# Reading a Binding Site on Primosomal Replication Protein N

## The target and its site

The target is primosomal replication protein N from Betaproteobacteria, a protein that helps restart stalled DNA replication; the chain used here may be one domain of it.

Target sequence: MLTGKLLELAALRYTPAGIPALNFRIVHHSQQVEAGSPRLVECEMPALALGQTALLLAGAKPGDALRLTGFLAAKSLKSRTPVLHVNEIEFLEGIDHGI

The binder is an antibody Fv, a heavy and a light variable domain.

Starting design: VH: EVQLVESGGGLVQPGGSLRLSCAASGFTFIFADIHWVRQAPGKGLEWVAYIDTWAREIYYADSVKGRFTISADTSKNTAYLQMNSLRAEDTAVYYCAREEEYDVPEPGGGDGAAYWGQGTLVTVSS VL: DIQMTQSPSSLSASVGDRVTITCRASQSIGNALAWYQQKPGKAPKLLIYSASYLGSGVPSRFSGSRSGTDFTLTISSLQPEDFATYYCQQDFDTVSTFGQGTKVEIK

This is the structural model for those sequences.
């Protein structure tokens, strides 16, 4: 589970099988305690939504606050860049999608 | 439809610099995923560089590493190849190319470059 | 770098012939191989991606296959528009490489 803000959002696309797909980037900021010590945490990562979650994100805008649940996988065999594959999405702060 | 157009080629002296542009049309360039491929006169294809702004990845061929810089400005729908310290062996037609957008990557496979520009000629000569 | 050894370097064939071109990778690359066609003065055109998948708008007489590190492009019945140079490309490694090319000529 990851909370963050939507950085960049590609246009909705469809796989050859007709599944909605959407590539985006998210930035995470938090304050954590690690080994009893506080630390500020900041990271960005590429993310991919498929199916219903892609349709939900199609109306989102950069800056929207999100809570995401999913799994990490390498981008490809040649690229070990971790990509967040989103299974569930929650819009935070009551943000409206299409208005 | 989808088109890529290279520009910025020309004649330059050894040790000189040149910036190539790859302008995209027919799609919005929210995330760049662009290859540069070159072909010396009468020779085969040589891959040069790659950028993916979604994954924040940049790779170079050893022959150009340290001399060439790939970049993109998605607000201008354009990718760039900055070429410094040019040599005679850099003389070639330079193509930009883009992979087809597919869903989840195929296991053990890769996408091919489905979209190519017309190429721009770079000549490095005294 | 991964070497792609392409053969033959050239061949002569007649319209209607079955043509076979091979690429061998210097190491395992899975299915990360593409085939391109190039005519003089033109950009390359994608024929096959992921070793065996037909590119958009590519005629079905083109096919690709893999056996280990050996990859094959087949043209089942050569047409007049198929006289061109063909290249394979690996995109398995962060450094991509092309084969040397195969020129397919009439006769």
């Amino acid at each position: 589970m990851l909370t963050g803000k939507l950085l960049e959002l590609a246009a909705l696309r469809y796989t050859p099988a007709g599944i909605p797909a959407l590539n985006f980037r998210i930035v995470h900021h938090s304050q954590q305690v690690e080994a009893g010590s506080p630390r500020l945490v900041e990271c960005e990562m590429p993310a991919l939504a498929l199916g219903q979650t892609a349709l939900l994100l199609a109306g989102a805008k950069p800056g929207d606050a999100l809570r995401l649940t999913g799994f990490l996988a390498a981008k490809s065999l040649k690229s070990r860049t971790p990509v967040l594959h989103v299974n569930e999405i929650e819009f935070l702060e009551g943000i409206d999608h299409g208005i | 439809e989808v088109q890529l157009v290279e520009s910025g080629g020309g004649l330059v002296q050894p040790g000189g610099s040149l910036r190539l542009s790859c302008a995209a049309s027919g799609f919005t360039f929210i995330f760049a995923d662009i290859h540069w491929v070159r072909q010396a006169p009468g020779k085969g294809l040589e891959w040069v560089a790659y950028i993916d702004t979604w994954a924040r990845e940049i790779y170079y061929a050893d022959s150009v590493k340290g001399r060439f810089t790939i970049s993109a400005d998605t607000s201008k729908n354009t990718a760039y190849l900055q070429m410094n310290s040019l040599r005679a062996e850099d003389t070639a037609v330079y193509y930009c190319a883009r992979e087809e957008e597919y869903d989840v990557p195929e296991p053990g496979g890769g996408d091919g470059a489905a979209y190519w520009g017309q190429g721009t000629l770079v000549t490095v000569s005294s | 770098d991964i070497q792609m050894t392409q053969s033959p370097s050239s061949l002569s064939a007649s319209v209607g012939d079955r043509v076979t071109i091979t690429c061998r990778a210097s190491q395992s690359i899975g299915n990360a191989l593409a085939w391109y066609q190039q005519k003089p003065g033109k950009a390359p055109k994608l024929l096959i991606y992921s070793a065996s998948y037909l590119g958009s708008g590519v005629p079905s007489r083109f096919s690709g296959s893999r056996s280990g590190t050996d990859f094959t492009l087949t043209i089942s019945s050569l047409q007049p528009e198929d006289f061109a140079t063909y290249y394979c490309q690996q995109d398995f490694d962060t450094v991509s490489t092309f084969g040397q090319g195969t020129k397919v000529e009439i006769k």

Every structure and every binding effect described here comes from computation; none has been measured in a laboratory. Residues with the prefix H: or L: belong to the binder's heavy or light chain, and those without a prefix belong to the target. Numbering simply counts along each chain, so it won't match standard antibody schemes.

The site mixes strands and loops. Its strands offer a greasy patch around F24, P46, A47 and V83, bordered by charged E8, R13, R25 and E44. A nearby loop carries K75, L77 and K78. In the starting model, H:W54 sits on the greasy patch, H:F31 lies across E8, A10, N23, F24 and R25, and several acidic binder residues face the target's basic ones. The starting design is the first baseline, and each variant is judged against the baseline of its moment.

## CDR-H2 across the greasy patch

Q: What happens with H:W54M, H:A55Y and L:D91R together? H:W54 covers N23, P46, A47 and V83, its side chain hydrogen-bonds to the backbone of F24 and A47, and its own backbone bonds to R25. H:A55 touches K75, and L:D91 forms a salt bridge with K78.

A: This variant is expected to hurt binding badly, so the baseline stays. The model finds no placement it can trust, which leaves no new contacts to read. L:D91R puts a positive charge where a negative one faced K78, a likely handicap, but the three effects can't be separated.

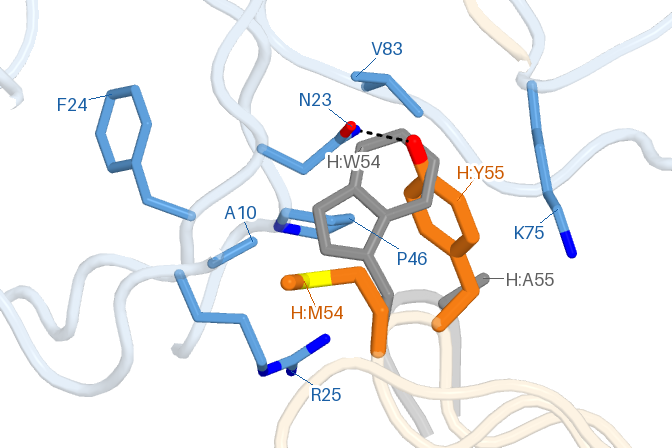
H:W54M and H:A55Y in close-up, old side chains gray, new ones orange and target residues blue, including N23, F24, P46 and K75. Only one of the repeated predictions is pictured each time, with dashes for its possible hydrogen bonds; the text counts only contacts that most of the models share.

Q: And H:W54N with H:Y102S? The tryptophan has the contacts just described, while H:Y102 reaches R13 through its backbone.

A: A large loss is expected, and the baseline is kept. H:N54 only grazes R25 and P46, and H:S102 grazes L50. The binder shifts: H:D33 gains a salt bridge with K75, H:Y50 meets K78 and H:E57 meets S79, but H:A55 leaves K75 and H:R56 leaves R25. Asparagine is probably too small and polar to replace tryptophan on this patch.

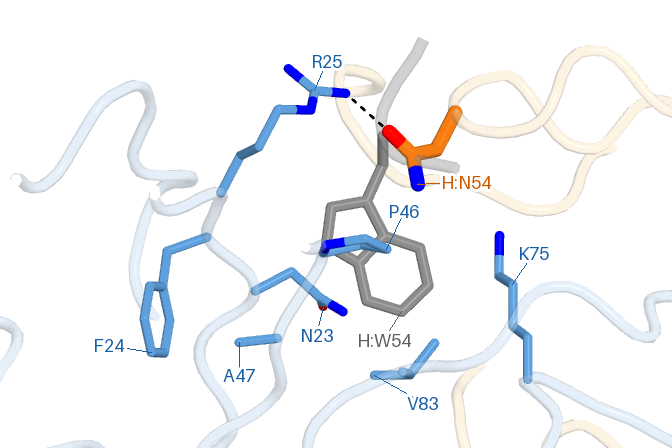
H:W54N beside target residues N23, F24, R25, P46, A47, K75 and V83.

Q: Does a shorter acid work in H:E57D, paired with H:V104P? H:E57 forms a salt bridge with K75 and hydrogen bonds with S79 and T81. H:V104 has no steady contact.

A: The pair is expected to hurt, and neither change is kept. H:D57 holds on to S79 only, while H:P104 reaches L50. Elsewhere, H:D33 pairs with K75 and H:Y50 meets K78, but H:I30 trades A10 for E8, H:A55 leaves K75 and H:W54 loses its bond to the A47 backbone. Aspartate has the same charge as glutamate but is shorter, which may explain the lost reach.

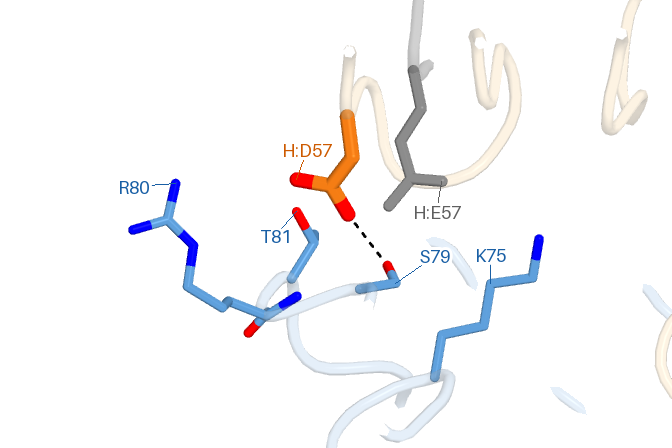
H:E57D near target residues K75, S79, R80 and T81.

Q: Can a larger neighbor support a smaller residue at 54? This variant joins H:W54N and H:A55V with L:G30S. In the baseline H:A55 touches K75, and L:G30 has no steady contact.

A: It is expected to hurt, so the baseline remains. H:V55 does spread over P46, K75 and T81, and L:S30 grazes L77, but H:N54 keeps only its backbone bond to R25. H:D33 and H:Y50 pick up K75 and K78, and H:I30 moves from A10 to E8. Meanwhile H:R56 no longer rests on R25 and H:E57 loses its salt bridge with K75. The wider valine contact probably doesn't make up for the missing aromatic surface.

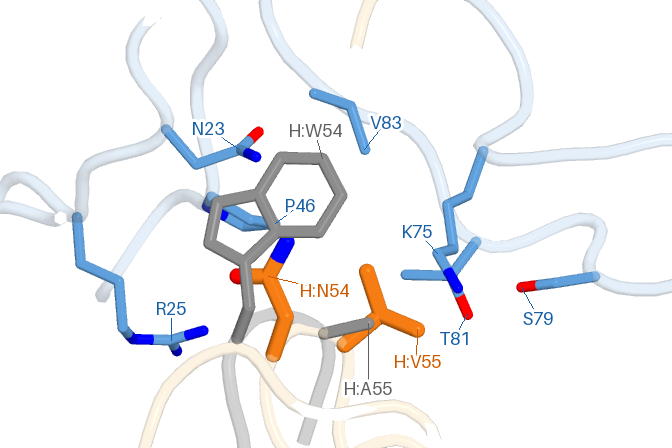
H:W54N and H:A55V near target residues N23, R25, P46, K75, S79, T81 and V83.

Q: What do the charged residues of this loop contribute? The variant carries H:D52G, H:R56H and H:G108S. H:D52 forms a salt bridge with K75. H:R56 pairs with E44 and lies against R25, despite the like charges there. H:G108 just brushes L77.

A: Binding is expected to suffer, and none of the three is adopted. The binder takes up a different pose in which none of the new residues steadily touches the target. Glycine removes the negative charge that faced K75, a plausible part of the cause, but so large a move hides each residue's share.

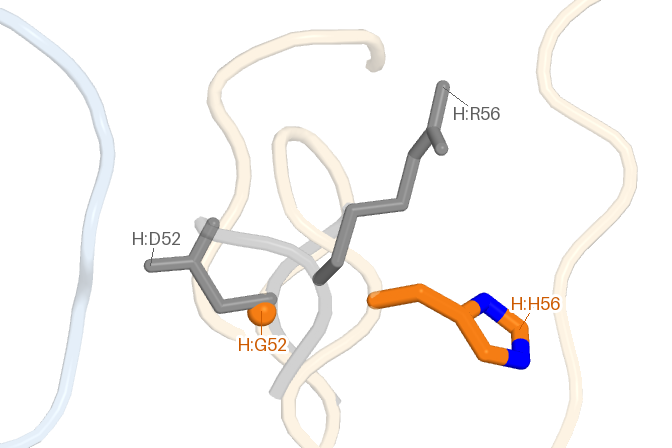
H:R56H and H:D52G, with the old binder laid onto the new pose and no target residue close enough to be drawn.

## The CDR-H2 core and its flanks

Q: How does the design respond to H:I30S, H:W54N and L:D93S? H:I30 sits on A10, H:W54 covers the greasy patch, and L:D93 only brushes K78.

A: The expected damage is large, and the baseline holds. H:S30 does gain a hydrogen bond to E8 and a backbone bond to R25, but H:N54 merely skims R25 and T81, and L:S93 still just brushes K78. In the shifted pose H:D33 pairs with K75, H:Y50 meets K78 and H:D52 bonds to S79, while H:A55 and H:R56 lose their contacts with K75 and R25. Two greasy side chains have become polar, which probably suits this surface poorly.

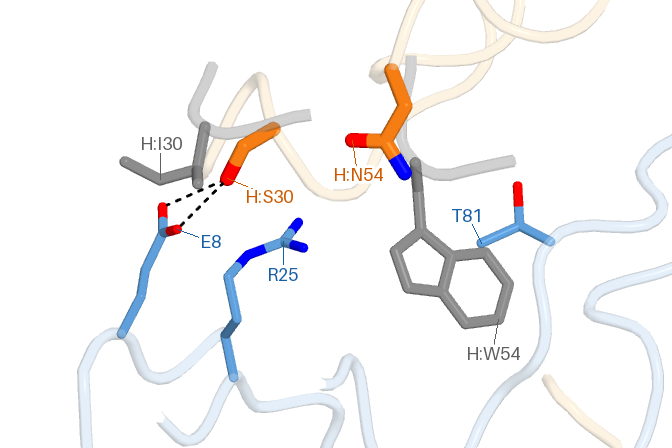
H:W54N and H:I30S, with the old binder laid onto the new pose, near target residues E8, R25 and T81.

Q: What about H:W54N with H:Y102G and L:F92Y? H:Y102 offers its backbone to R13, and L:F92 rests on L77.

A: This too is expected to hurt a great deal, and the baseline is unchanged. The model gives no dependable pose, so the contacts can't say which change matters most. The small, polar residue at 54 is a reasonable suspect, though not an isolated one.

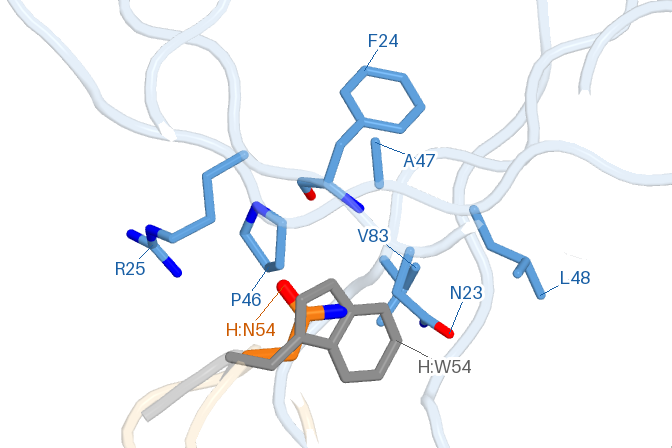
H:W54N near target residues N23, F24, R25, P46, A47, L48 and V83.

## The acidic side of CDR-H3

Q: Is the charge at H:E101 needed? H:E101T arrives with H:P105D and L:D93S. H:E101 forms a salt bridge with R13, H:P105 has no steady contact, and L:D93 brushes K78.

A: Little or no change is expected, and the baseline is retained. H:T101 only grazes R13, H:D105 still reaches nothing, L:S93 behaves as before, and H:D103 drops its contact with T15. The contacts don't explain why these losses cost so little.

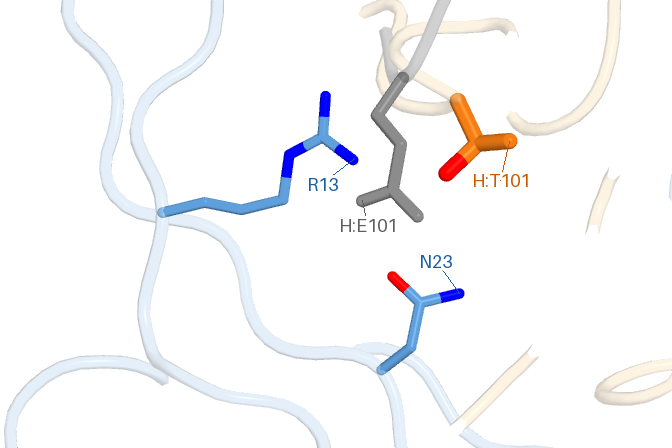
H:E101T near target residues R13 and N23.

## CDR-H1 and the aromatic at 31

Q: Can an acid stand in for the phenylalanine? The variant combines H:F31E, H:Y50I and H:T53I. H:F31 covers E8, A10, N23, F24 and R25, while H:Y50 and H:T53 just brush K75 and R25.

A: It is expected to hurt severely, so the baseline stays put. No reliable pose emerges. Glutamate lacks the aromatic surface that lay across these residues, a likely problem, though the other two changes may contribute.

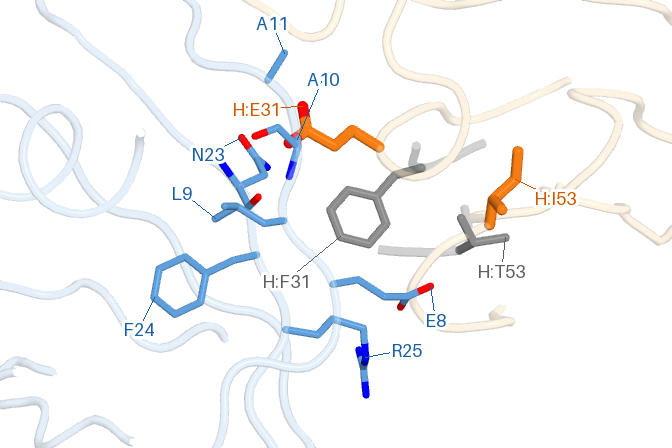
H:F31E and H:T53I, with the variant laid onto the earlier design's pose, near target residues E8, L9, A10, A11, N23, F24 and R25.

Q: Would a small, uncharged residue do better? Here H:F31T is joined by H:D103N, and H:D103 normally touches T15.

A: Again a heavy loss is expected, with no trustworthy pose, and the baseline carries on. Threonine is much smaller than phenylalanine and not aromatic, so it probably leaves much of this surface uncovered. The part played by H:D103N is unknown.

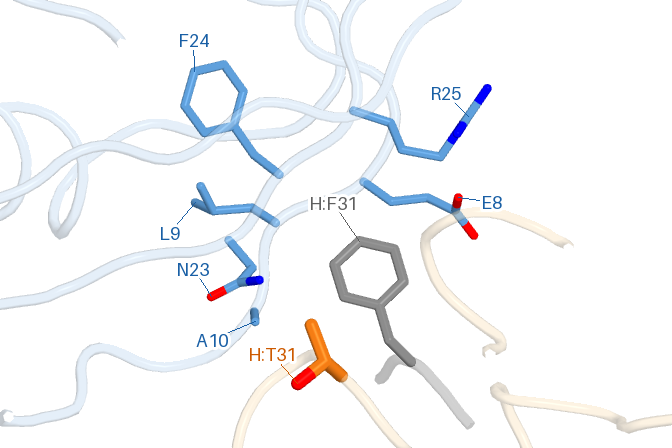
H:F31T, with the variant laid onto the earlier design's pose, near target residues E8, L9, A10, N23, F24 and R25.

## The far end of CDR-H3

Q: What does H:V104P do when paired with H:G110E? Neither old residue has a steady contact with the target.

A: The pair is expected to help, and both changes join the baseline. H:P104 now rests on L48 and L50, H:E110 grazes K75 and S76, and H:Y102 adds contacts with L48 and H85. Greasy proline against two leucines is a sensible match. The same proline appeared earlier beside H:E57D in a variant expected to hurt, so its benefit may depend on its company.

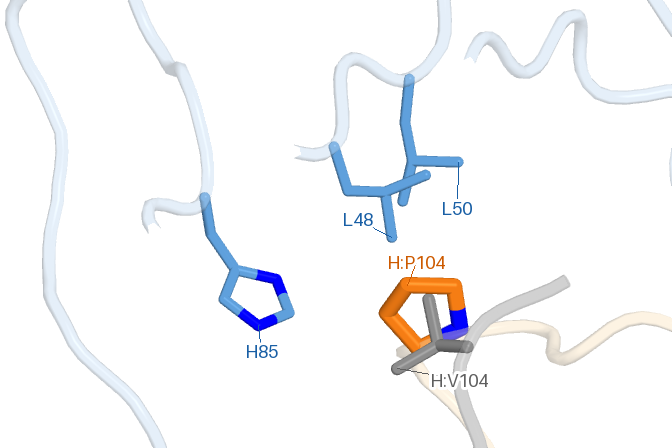
H:V104P near target residues L48, L50 and H85.

Q: Can more greasy surface be added? The next variant has H:A55V, H:P105L and L:S96F. H:A55 now touches K75 and T81, while H:P105 and L:S96 touch nothing steadily.

A: It is expected to help, and all three are carried forward. H:V55 covers P46, K75 and T81, H:L105 reaches L50, and L:F96 lies on K78. H:W54 and H:Y102 now touch K75, and H:E99 forms a salt bridge with K78. In exchange, H:Y50 and H:E57 lose their polar links to K75, and H:Y102 leaves H85. Larger nonpolar side chains probably bury more of the surface, but the gain belongs to the group.

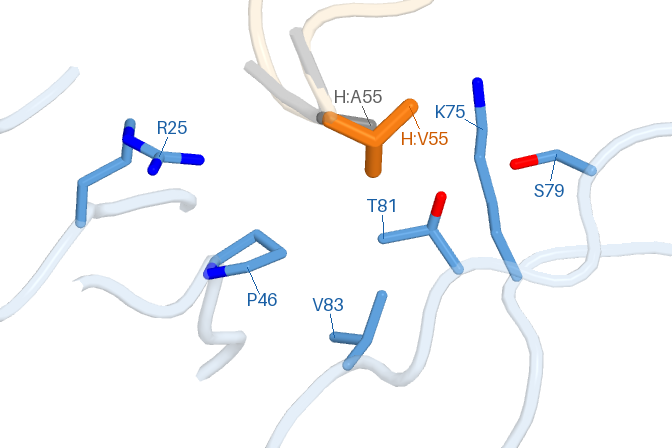
H:A55V near target residues R25, P46, K75, S79, T81 and V83.

## Positions 54 and 31 in the new setting

Q: Does the improved baseline tolerate H:W54S with H:Y102D? H:W54 now also covers L48 and K75. H:Y102 touches both of those, its side chain bonds to the K75 backbone, and its own backbone bonds to R13.

A: A large loss is expected, and the baseline stays. H:S54 and H:D102 keep only their backbone bonds, to R25 and R13. H:I30 swaps A10 for E8, and H:R56 loses its salt bridge with E8. H:T53 gains a backbone bond to R25 and H:D103 a contact with P16. Two aromatic side chains give way to small polar ones, probably exposing greasy surface.

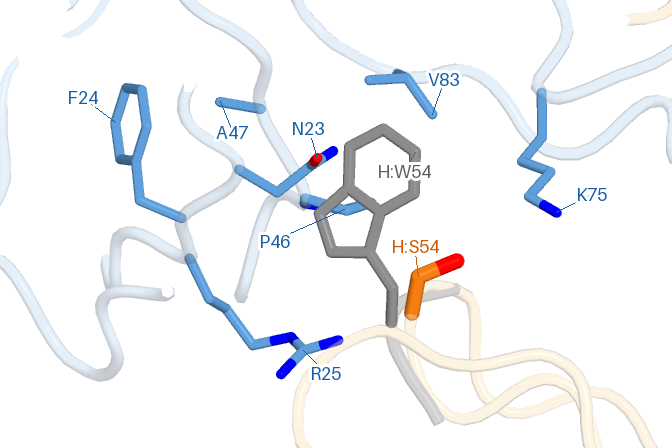
H:W54S near target residues N23, F24, R25, P46, A47, K75 and V83.

Q: What of H:F31D, H:V55I and H:R56G? H:F31 covers its usual five residues, H:V55 touches P46, K75 and T81, and H:R56 pairs with E8 and E44 while lying on R25.

A: The variant is expected to hurt badly, and nothing is carried over. H:D31 gains a salt bridge with R13 but otherwise touches only N23. H:I55 matches valine's contacts, and H:G56 just skims R25. H:E57 gains bonds to the backbone of R80 and T81, while H:Y102 swaps its K75 backbone bond for a contact with H85. Glycine has no charge to offer E8 and E44, a likely part of the loss alongside the missing aromatic.

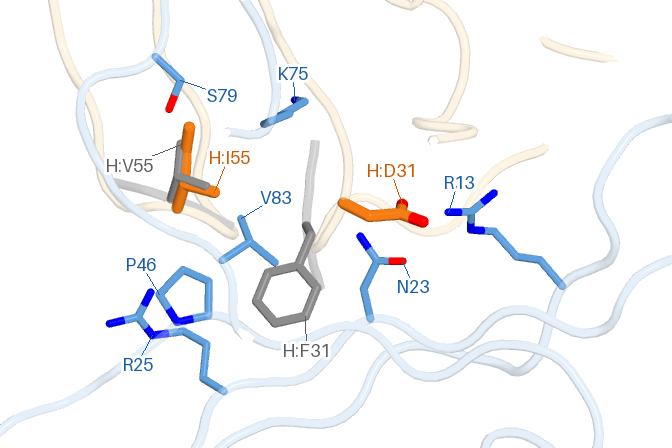
H:V55I and H:F31D near target residues R13, N23, R25, P46, K75, S79 and V83.

## Around the lysine loop

Q: Can the binder make more of K75, L77 and K78? This variant brings H:D33E, H:G108Y and L:T94L, at three positions with no steady contact in the baseline.

A: It is expected to help, and all three changes are kept. H:E33 forms salt bridges with K75 and K78, H:Y108 rests on L77, and L:L94 lies against K78. H:P104 and H:L105 now meet T15, and H:D103 moves from T15 to P16, while H:Y102 leaves L48 and H:P104 leaves H85. Glutamate is longer than aspartate with the same charge, which may help it reach the lysines.

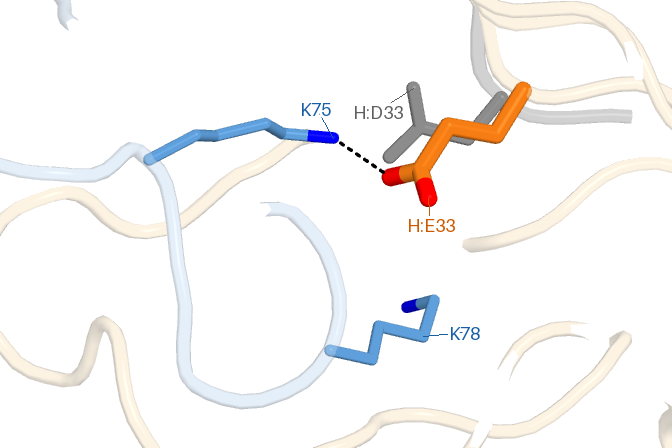
H:D33E near target residues K75 and K78.

## The final design

This is the overall best, expected to bind far better than the starting design. It carries H:D33E, H:A55V, H:V104P, H:P105L, H:G108Y, H:G110E, L:T94L and L:S96F.

Final design: VH: EVQLVESGGGLVQPGGSLRLSCAASGFTFIFAEIHWVRQAPGKGLEWVAYIDTWVREIYYADSVKGRFTISADTSKNTAYLQMNSLRAEDTAVYYCAREEEYDPLEPYGEDGAAYWGQGTLVTVSS VL: DIQMTQSPSSLSASVGDRVTITCRASQSIGNALAWYQQKPGKAPKLLIYSASYLGSGVPSRFSGSRSGTDFTLTISSLQPEDFATYYCQQDFDLVFTFGQGTKVEIK

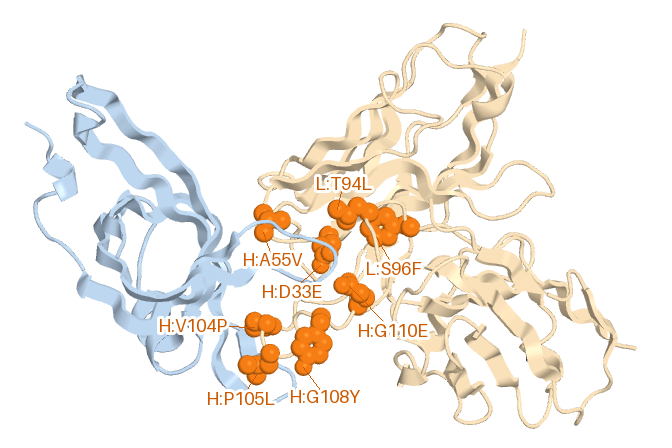
The whole final complex, with the target pale blue, the binder pale orange and the side chains that differ from the start shown as orange spheres.

## What this target wants from a binder

The predictions favor large aromatics at two positions. H:W54 covers the patch around N23, P46, A47 and V83, and methionine, asparagine and serine there all appear only in variants expected to hurt. H:F31 lies across A10, N23, F24 and R25, and glutamate, threonine and aspartate fare no better. Other changes came along every time, so the pattern is strong but not isolated.

Around that core, the predictions favor modest greasy side chains: valine at H:55, proline at H:104 and leucine at H:105. The valine and the proline each also appeared in a variant expected to hurt, so neither guarantees a gain. Leucine at L:94 and phenylalanine at L:96 extend the cover over K78.

The lysine loop calls for acids, with H:E33, H:D52, H:E99 and H:E110 facing K75 or K78. H:R56 suits E8 and E44, and both of its replacements sit in variants expected to hurt. The salt bridge from H:E101 to R13 looks less critical, since losing it within a group is expected to change little. The role of H:Y102's side chain stays open, because it changed only alongside H:W54.

What to avoid, on these predictions, is a small or polar residue at H:54, a non-aromatic one at H:31 and, more tentatively, added positive charge facing the lysines.